Researcher: An exposed loop lysine, at the position where this protein family carries biotin, is the most distinctive residue of the site. The target is the biotin carboxyl carrier protein of acetyl-CoA carboxylase from Actinomycetes, and the binder is an antibody Fv, numbered sequentially along each chain.

The target sequence is: MFEIESPIPGVFYRKPAPDKDNFVEEGDHVENGQTIGIIEIMKQFSEVKSGASGTVREFKVPNEGTVNPGDVIAVIDEG

The starting design is: VH: QVQLQESGPGLVKPSQTLSLTCSFSGFNSATDKLNFGWIRQPSGKGLEWLAYIIENDDKDYNPSLKSRLTISKDTSKNQVSLKITSVTAADTAVYFCARQKRHVLDYWGQGTLVTVSS VL: DIQMTQSTSSLSASVGDRVTITCRASQRIDIFLAWYQQKPGKAVKLLIYYTDRLESGVPSRFSGSGSGTDYTLTISSLQQEDFATYFCQQLFQSPLTFGQGTKLEIK

Predicted complex (target, then binder):
């Protein structure tokens, strides 16, 4: 399994905007480098990418959840 | 159905304060955030982002104009306002308000022309 | 500030053509790029957000691509109603700067 950690503090978003679909869902296949969410800090965005190819097992941080560096955002089942 | 309509003075003299109002309607209070941006376009030129205000009245301004800009929102009147102090001919433009969601401007008003002339 | 450059200010094309419009950022902006369409007498219309996501109600002949600093808007088969000016905008950080625009004209 691969754990996607936040590199920075901020607010995590699973979706581009409140009225749009999530970037990915639990159970979806993702590729290494694929966008799974974004983090906002001080009016700047940072992309959160999968570090592995595989199936999204779960998101540990909800949409609009606060993150700190090192927090696990999501878990990928590699393959 | 979301609607945005700008209104402004049409003509403003140099050194005066330009006041713009955007009337908004058609927002679903249960699902829509009251987040707005202002953008301007001088005649025959490109677009310039000026400012935004979000639901909780947090604000951000284009730093090149920040000392002259004030954005505000009055939800009781369904209005967003922009003021620009000490105007010059360089402030002549069409002014747009737009709904802004995580920096995306997904719905724009038609714009209102403001001319700065003595 | 992040400069957005649309190196082509005007482009001539015919109905049915495949058209690409390019936009370059002065630094990495990753997925944080939008495309807008402006026609005289009409409100500016969002086409694409976050590089390649099509806004609801926008025809599927529009698509976006790019990464890092280099981005394209593609119209796969140009229609009569697509003659307009197209702007890119970076969404990465304030100020949220636009490209200068590319006017798409009938040949």
């Amino acid at each position: 399994m691969f754990e996607i950690e936040s590199p920075i503090p901020g607010v995590f978003y699973r979706k581009p905007a409140p009225d749009k679909d999530n970037f990915v869902e639990e159970g979806d296949h993702v590729e290494n480098g694929q966008t799974i969410g974004i983090i906002e800090i001080m009016k700047q965005f940072s992309e959160v990418k999968s570090g592995a190819s595989g199936t999204v097992r779960e998101f540990k941080v909800p949409n609009e959840g606060t993150v700190n560096p090192g927090d696990v955002i999501a878990v990928i089942d590699e393959g | 159905q979301v609607q945005l309509q700008e209104s402004g003075p049409g003509l403003v003299k140099p050194s005066q304060t330009l006041s713009l109002t955007c009337s908004f309607s058609g927002f679903n209070s249960a699902t829509d955030k009251l987040n707005f941006g202002w953008i301007r376009q001088p005649s025959g030129k490109g677009l310039e982002w000026l400012a935004y205000i979000i639901e909780n009245d947090d604000k951000d301004y284009n730093p090149s104009l920040k000392s002259r800009l004030t954005i505000s929102k009055d939800t009781s009147k369904n209005q967003v306002s922009l003021k620009i102090t000490s105007v010059t001919a360089a402030d002549t433009a069409v002014y747009f308000c737009a709904r802004q969601k995580r920096h995306v401007l997904d719905y724009w008003g038609q714009g209102t022309l403001v001319t700065v002339s003595s | 500030d992040i400069q957005m450059t649309q190196s082509t200010s005007s482009l001539s094309a015919s109905v049915g053509d495949r058209v690409t419009i390019t936009c370059r950022a002065s630094q990495r902006i990753d997925i944080f790029l939008a495309w807008y369409q402006q026609k005289p007498g009409k409100a500016v219309k969002l086409l694409i957000y976050y590089t390649d996501r099509l806004e609801s109600g926008v025809p599927s002949r529009f698509s976006g691509s790019g990464s890092g600093t280099d981005y394209t808007l593609t119209i796969s088969s140009l229609q009569q109603e697509d003659f307009a000016t197209y702007f890119c905008q970076q969404l990465f950080q304030s100020p949220l700067t636009f490209g200068q625009g590319t006017k798409l004209e009938i040949k």

Modeller: Every structure and binding outcome here is computed, and none comes from a measurement.

Researcher: Light-chain Phe92, in CDR-L3, rests against target Gln44 and forms a backbone-to-backbone hydrogen bond with target Phe45. How does F92Y compare with the starting design in affinity?

Modeller: Its predicted affinity matches closely, so the start remains the running best. Tyrosine keeps those contacts and adds a hydrogen bond to Gln44, which may be worth little more than the bond to water it replaces.

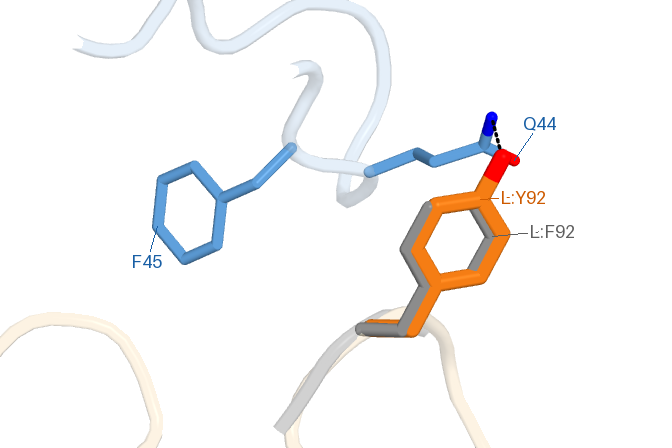
Light-chain F92Y beside target Gln44 and Phe45, with the old side chain gray, the new one orange and target residues blue. The close-ups each come from a single predicted structure, whose polar contacts are dashed; only those that persist from model to model count as bonds in the text.

Researcher: How does binding shift, if at all, when that same phenylalanine takes the light-chain mutation F92K?

Modeller: Predicted binding shifts sharply upward, and this design becomes the running best. Lysine keeps the backbone pairing and makes a further hydrogen bond to the backbone of target Phe45, though it no longer rests on Gln44 in this model. A flexible donor seems to suit this exposed strand better than an aromatic ring.

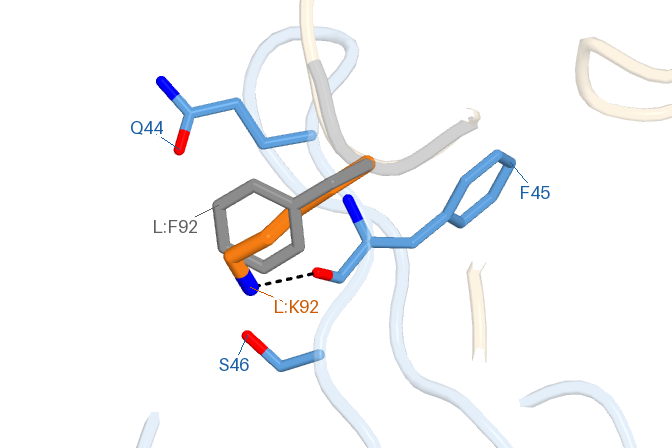
Light-chain F92K beside target Gln44, Phe45 and Ser46.

Researcher: Heavy-chain Ile54 in CDR-H2 and light-chain Ser94 in CDR-L3 make no lasting contact with the target. Does the design with I54E and S94L have improved binding?

Modeller: Yes, modelled binding improves, and both mutations carry forward. The glutamate forms a salt bridge with target Lys43, the loop lysine, while the leucine lies against it. Heavy-chain Asp60 also gains a salt bridge to Lys43, and heavy-chain His103 a hydrogen bond to its backbone. This plausibly suits lysine's charged tip and hydrocarbon stem, but neither mutation can be credited alone.

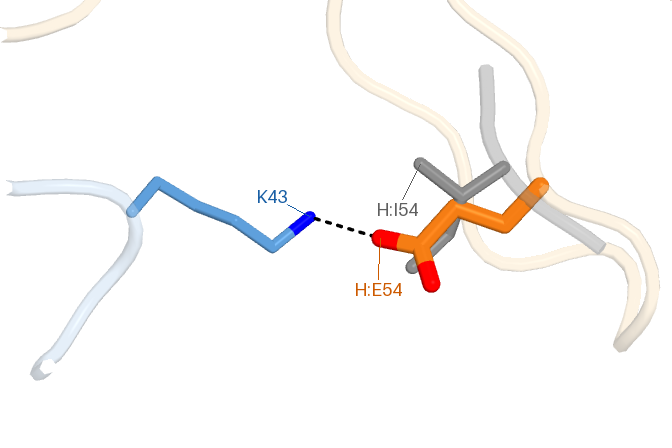
Heavy-chain I54E beside target Lys43.

Researcher: Heavy-chain Asp106, in CDR-H3, sits near another negative charge, target Asp19. Is it true that D106Y leaves binding unaffected?

Modeller: No, binding is predicted to drop, so the aspartate stays. Tyrosine finds no stable partner on the target, and heavy-chain Lys101 moves its packing from target Asp19 to Pro18. Removing a repulsion would normally help, and the contacts do not clearly explain the loss.

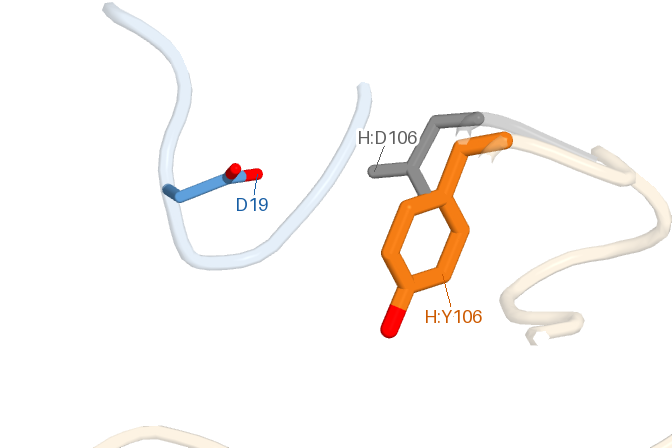
Heavy-chain D106Y near target Asp19.

Researcher: Heavy-chain Asp60, in CDR-H2, pairs with target Lys43, while light-chain Phe32, in CDR-L1, lies across target Ile38, Phe45, Ser46 and Glu47. Does D60F with F32Y improve binding?

Modeller: No, it makes predicted binding far worse, and neither mutation is kept. The complex cannot be modelled reliably, so its contacts are unknown. A hydroxyl may fit poorly in the phenylalanine's snug position, but a salt bridge is removed at the same time.

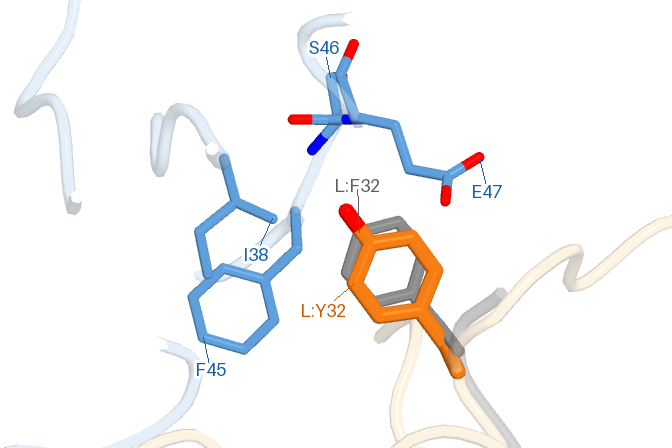
Light-chain F32Y with target Ile38, Phe45, Ser46 and Glu47.

Researcher: Heavy-chain Arg99, in CDR-H3, has no consistent target contact at this stage. How does R99T compare with the running best?

Modeller: The two match closely in computed affinity, and arginine stays. Threonine does not engage the target either. Heavy-chain Lys101 again loses its packing against target Asp19, which suggests that this contact matters little by itself.

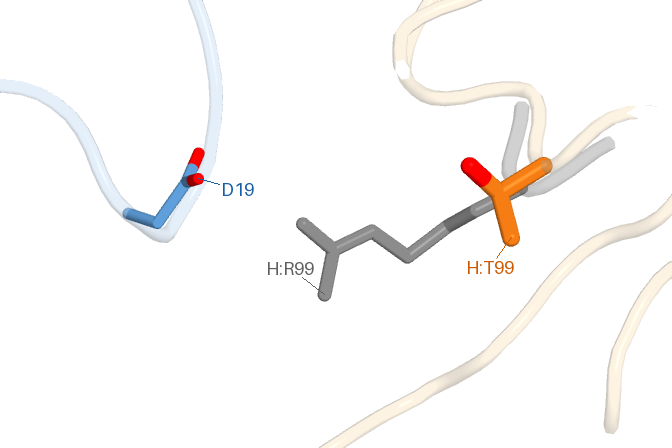
Heavy-chain R99T near target Asp19.

Researcher: Heavy-chain Arg102, in CDR-H3, lies against target Tyr13, Pro16, Ala17 and Phe45 and hydrogen-bonds to the Lys15 backbone. How does binding shift with R102W plus light-chain F32Y, which alters the ring covering target Ile38 and Phe45?

Modeller: It shifts steeply downward in the prediction, so the running best stands. No trustworthy arrangement of the complex emerges. Suspicion falls on F32Y, common to both designs that behave this way, but it never appears alone, and tryptophan could simply be too bulky.

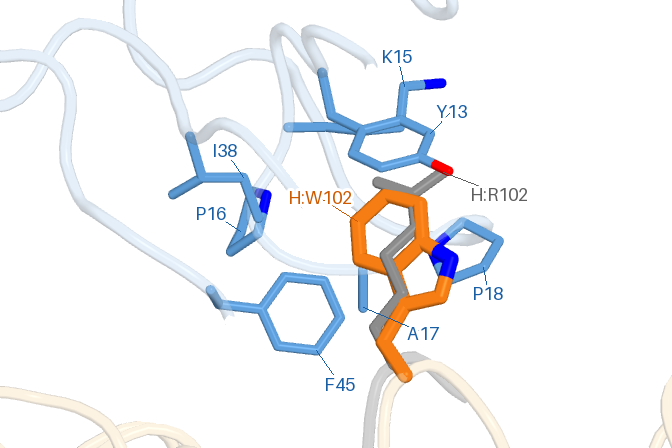
Heavy-chain R102W with target Tyr13, Pro16, Ala17 and Phe45.

Researcher: Heavy-chain D60E lengthens a salt-bridge partner of target Lys43, and heavy-chain D106N neutralizes the charge near target Asp19. Does this pair give improved binding?

Modeller: No, predicted binding declines greatly, and both are set aside. The glutamate touches Lys43 without forming the salt bridge, and the asparagine has no lasting target contact. The longer acid may fit badly, or Asp106 may help shape its own loop, but the effects cannot be separated.

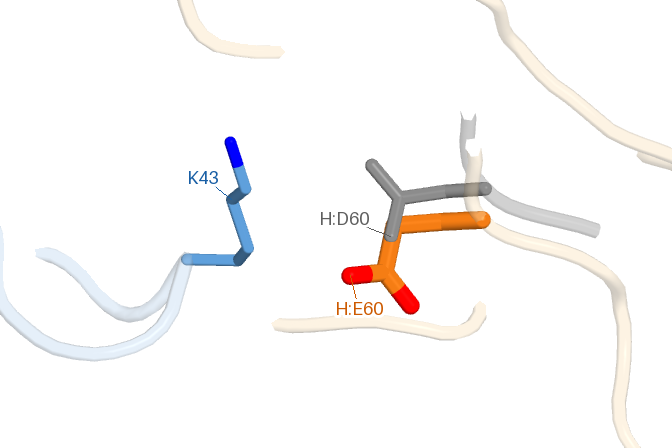
Heavy-chain D60E beside target Lys43.

Researcher: Is it true that heavy-chain R102Y, replacing the arginine on target Tyr13 and Phe45, leaves binding unaffected?

Modeller: Yes, modelled binding is essentially unaffected, and arginine is retained. Tyrosine loses the hydrogen bond to the target's Lys15 backbone but covers the same patch and reaches Pro18. Broader packing may make up for the missing bond.

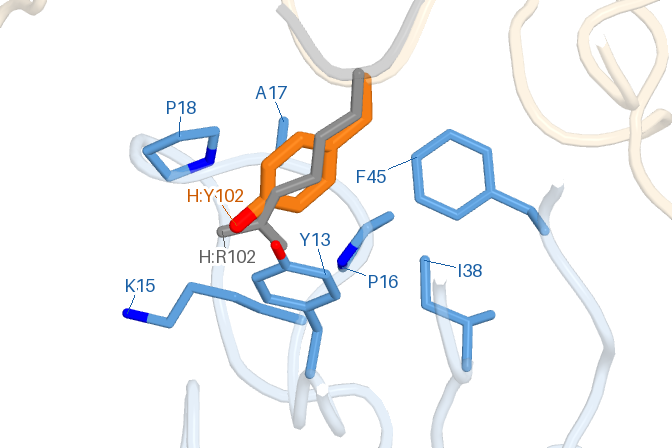
Heavy-chain R102Y with target Tyr13, Lys15, Pro18 and Phe45.

Researcher: Heavy-chain His103, in CDR-H3, touches target Phe45 and hydrogen-bonds to the Lys43 backbone. Does H103N improve binding?

Modeller: No, it makes computed binding much worse, so histidine stays. Asparagine still meets Phe45 but loses the backbone bond, and heavy-chain Lys101 stops packing against target Asp19. The histidine ring probably has the reach and shape to pack and bond at once, which the smaller amide lacks.

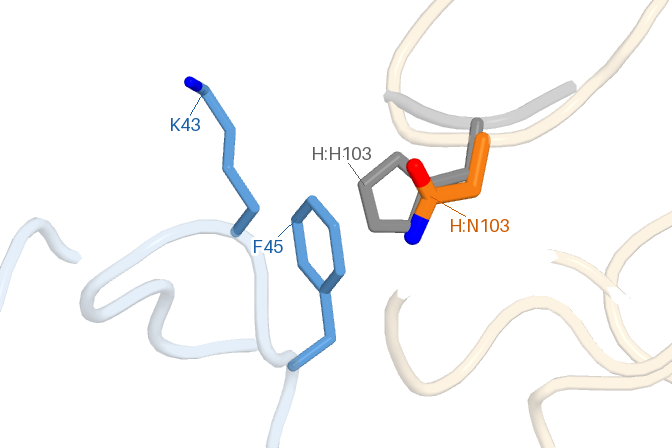
Heavy-chain H103N beside target Lys43 and Phe45.

Researcher: Light-chain Asp30, in CDR-L1, lies close to the similarly charged target Glu47. How does D30G compare with the running best?

Modeller: It is a close match in predicted affinity and is not adopted. Glycine only grazes Glu47, while light-chain Ile31 and Arg53 pick up contacts with target Phe23 and Pro16, respectively. The original repulsion may be weak, perhaps screened by water.

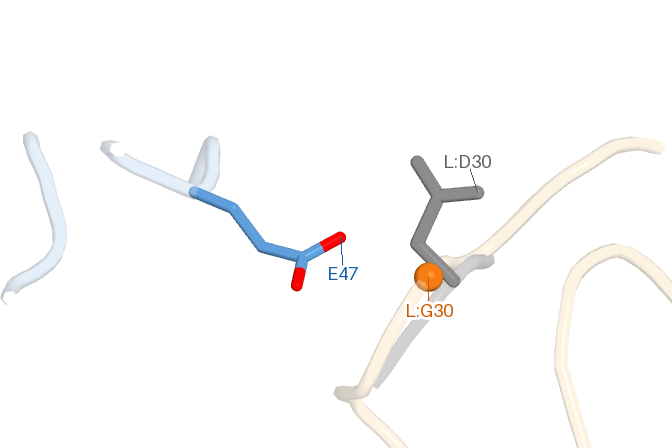
Light-chain D30G near target Glu47.

Researcher: Heavy-chain Lys101, in CDR-H3, rests on target Ala17 and Asp19 and forms a salt bridge with the latter. How does binding shift with K101Q?

Modeller: Predicted binding shifts upward, making this the running best. Glutamine hydrogen-bonds to Asp19 and settles against target Pro18. Heavy-chain His103 gains packing against target Lys43, although heavy-chain Asp32 now sits near Asp19's like charge. A neutral amide may keep a polar contact while costing less to pull out of water.

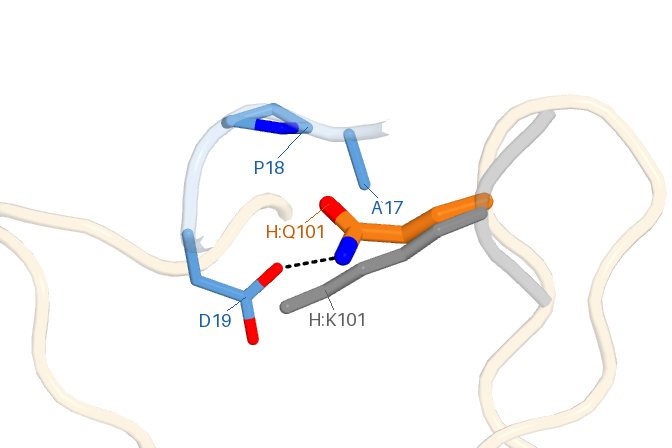
Heavy-chain K101Q beside target Ala17, Pro18 and Asp19.

Researcher: Heavy-chain Arg102 now has a salt bridge to target Glu64, alongside its packing and its bond to the target's Lys15 backbone. Does the R102M design have improved binding?

Modeller: No, modelled binding is on a par, and arginine remains. Methionine gives up the polar contacts but fits against target Tyr13, Pro16, Ile38 and Phe45. A long, flexible hydrophobic side chain apparently compensates.

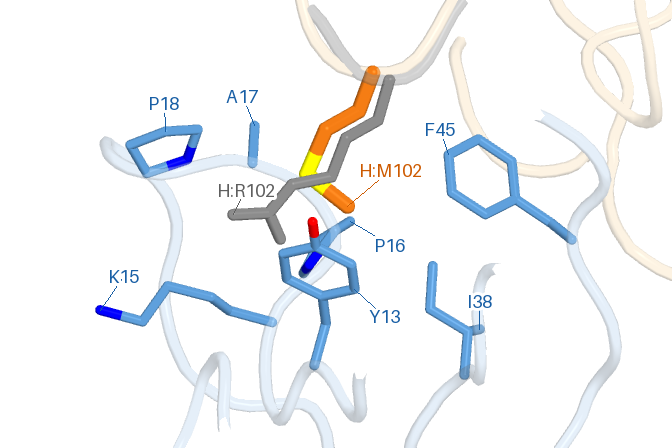
Heavy-chain R102M with target Tyr13, Pro16, Ile38 and Phe45.

Researcher: Is it true that heavy-chain R102I, at that same arginine, leaves binding unaffected?

Modeller: No, binding is expected to drop, so it is not kept. Isoleucine touches target Tyr13, Ala17 and Phe45 but misses Pro16, which arginine, tyrosine and methionine all reach. Heavy-chain Lys33 gains a salt bridge to target Glu64, but heavy-chain His103 loses its packing and backbone bond with target Lys43. The short, branched side chain may cover the patch poorly and unsettle its neighbor.

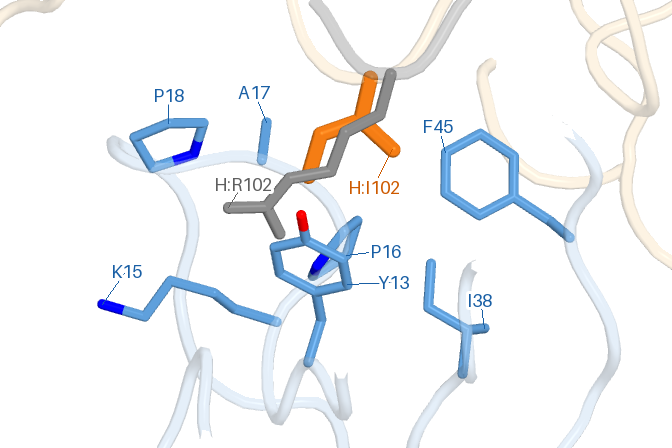
Heavy-chain R102I with target Tyr13, Pro16, Ala17 and Phe45.

Researcher: Heavy-chain Asp58, in CDR-H2, forms a salt bridge with target Lys43. Does D58Y improve binding?

Modeller: No, it is predicted to be roughly neutral, and the aspartate stays. Tyrosine leans against Lys43, and heavy-chain Asp60 loses its salt bridge too. Ring packing may offset these losses while heavy-chain Glu54 still supplies a countercharge.

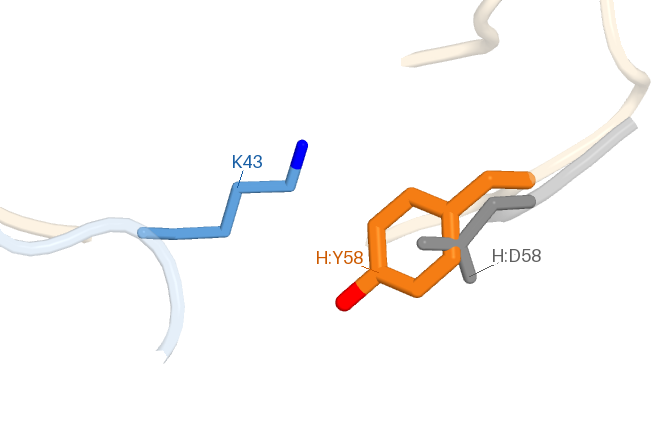
Heavy-chain D58Y beside target Lys43.

Researcher: Light-chain Arg53, in CDR-L2, lies against target Phe23. How does R53Y compare with the running best?

Modeller: Their computed affinities are much the same, so nothing changes. Tyrosine also meets Phe23, suggesting that either flat group serves and the charge adds little.

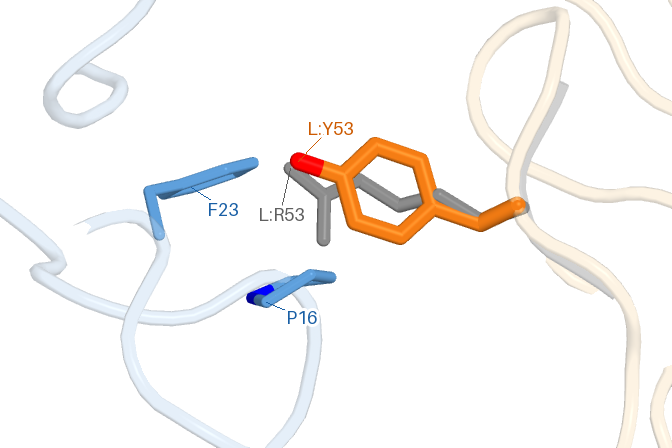
Light-chain R53Y near target Pro16 and Phe23.

Researcher: How does binding shift with heavy-chain D60W, which replaces an aspartate paired with target Lys43?

Modeller: Predicted binding does not shift appreciably, and the running best holds. Tryptophan rests against Lys43, and the salt bridge from heavy-chain Asp58 also disappears. Packing again seems able to replace charge pairing. Tolerance of so large a ring points further toward light-chain F32Y as the trouble in the D60F design, without proving it.

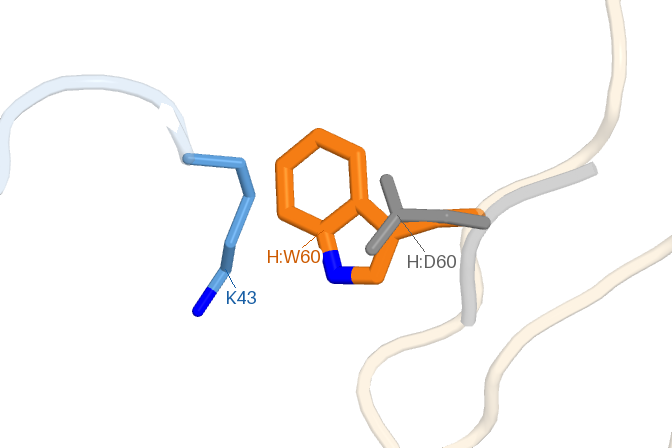
Heavy-chain D60W beside target Lys43.

Researcher: Heavy-chain R102M replaces the arginine spanning target Tyr13, Phe45 and Glu64, and light-chain D30K reverses the charge near target Glu47. Does the combination have improved binding?

Modeller: No, modelled binding declines, and neither is kept. Methionine packs as it does alone, and heavy-chain Lys33 pairs with target Glu64, but the new lysine only brushes Glu47. Since R102M alone is about neutral, D30K appears costly, at least in this pairing, for reasons the contacts leave unclear.

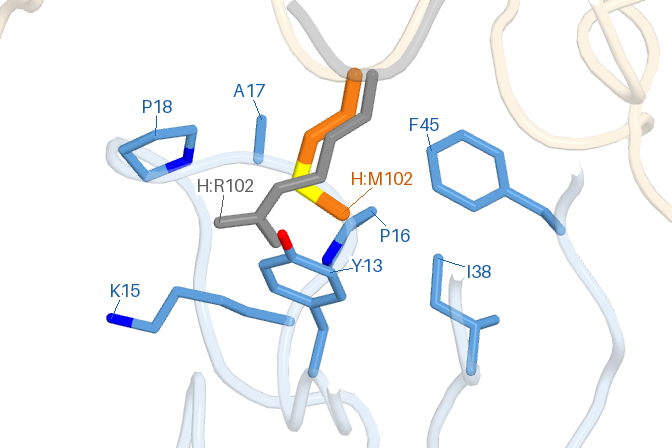
Heavy-chain R102M with target Tyr13, Pro16, Ile38 and Phe45.

Researcher: Which design ranks highest overall?

Modeller: The one with heavy-chain I54E and K101Q and light-chain F92K and S94L. It is predicted to bind far better than the start, and its interface is modelled with confidence.

Its sequence is: VH: QVQLQESGPGLVKPSQTLSLTCSFSGFNSATDKLNFGWIRQPSGKGLEWLAYIEENDDKDYNPSLKSRLTISKDTSKNQVSLKITSVTAADTAVYFCARQQRHVLDYWGQGTLVTVSS VL: DIQMTQSTSSLSASVGDRVTITCRASQRIDIFLAWYQQKPGKAVKLLIYYTDRLESGVPSRFSGSGSGTDYTLTISSLQQEDFATYFCQQLKQLPLTFGQGTKLEIK

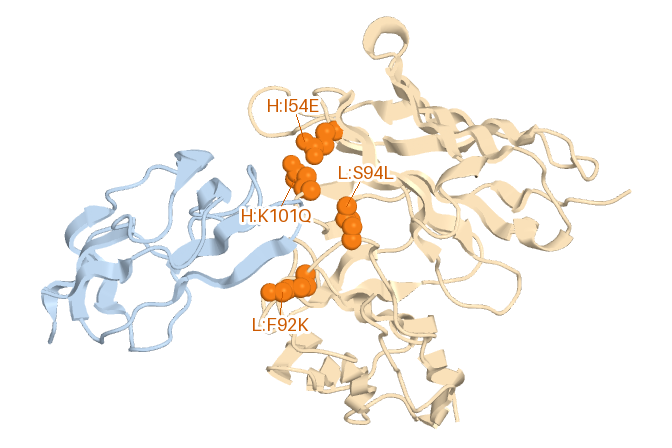
The whole final complex, with the target pale blue, the binder pale orange and side chains that differ from the start as orange spheres.

Researcher: What does this target want from a binder?

Modeller: The predictions favor surrounding target Lys43 with acidic and hydrophobic side chains, here heavy-chain Glu54, Asp58 and Asp60 and light-chain Leu94. Heavy-chain D58Y and D60W are each tolerated, without gain. They also favor hydrogen bonds to the target's backbone, from heavy-chain His103 at Lys43 and from light-chain Lys92 at Phe45.

The patch around target Tyr13, Pro16 and Phe45 suits a side chain with reach at heavy-chain position 102, whether arginine, methionine or tyrosine. Beside target Pro18 and Asp19, glutamine is preferred to lysine at heavy-chain position 101. Light-chain Phe32, Tyr49 and Tyr50 provide aromatic cover for the surface that includes target Pro16, Phe23, Ile38 and Phe45.

The predictions argue against heavy-chain H103N, R102I and D106Y. Light-chain F32Y and D30K and heavy-chain D60E, D60F, R102W and D106N call for caution, though they appear only in paired mutations. Removing a nearby like charge brings no predicted gain in any of these designs, so the better-supported approach is to enclose the target's lysine, bond to its exposed backbone and keep its hydrophobic patch covered.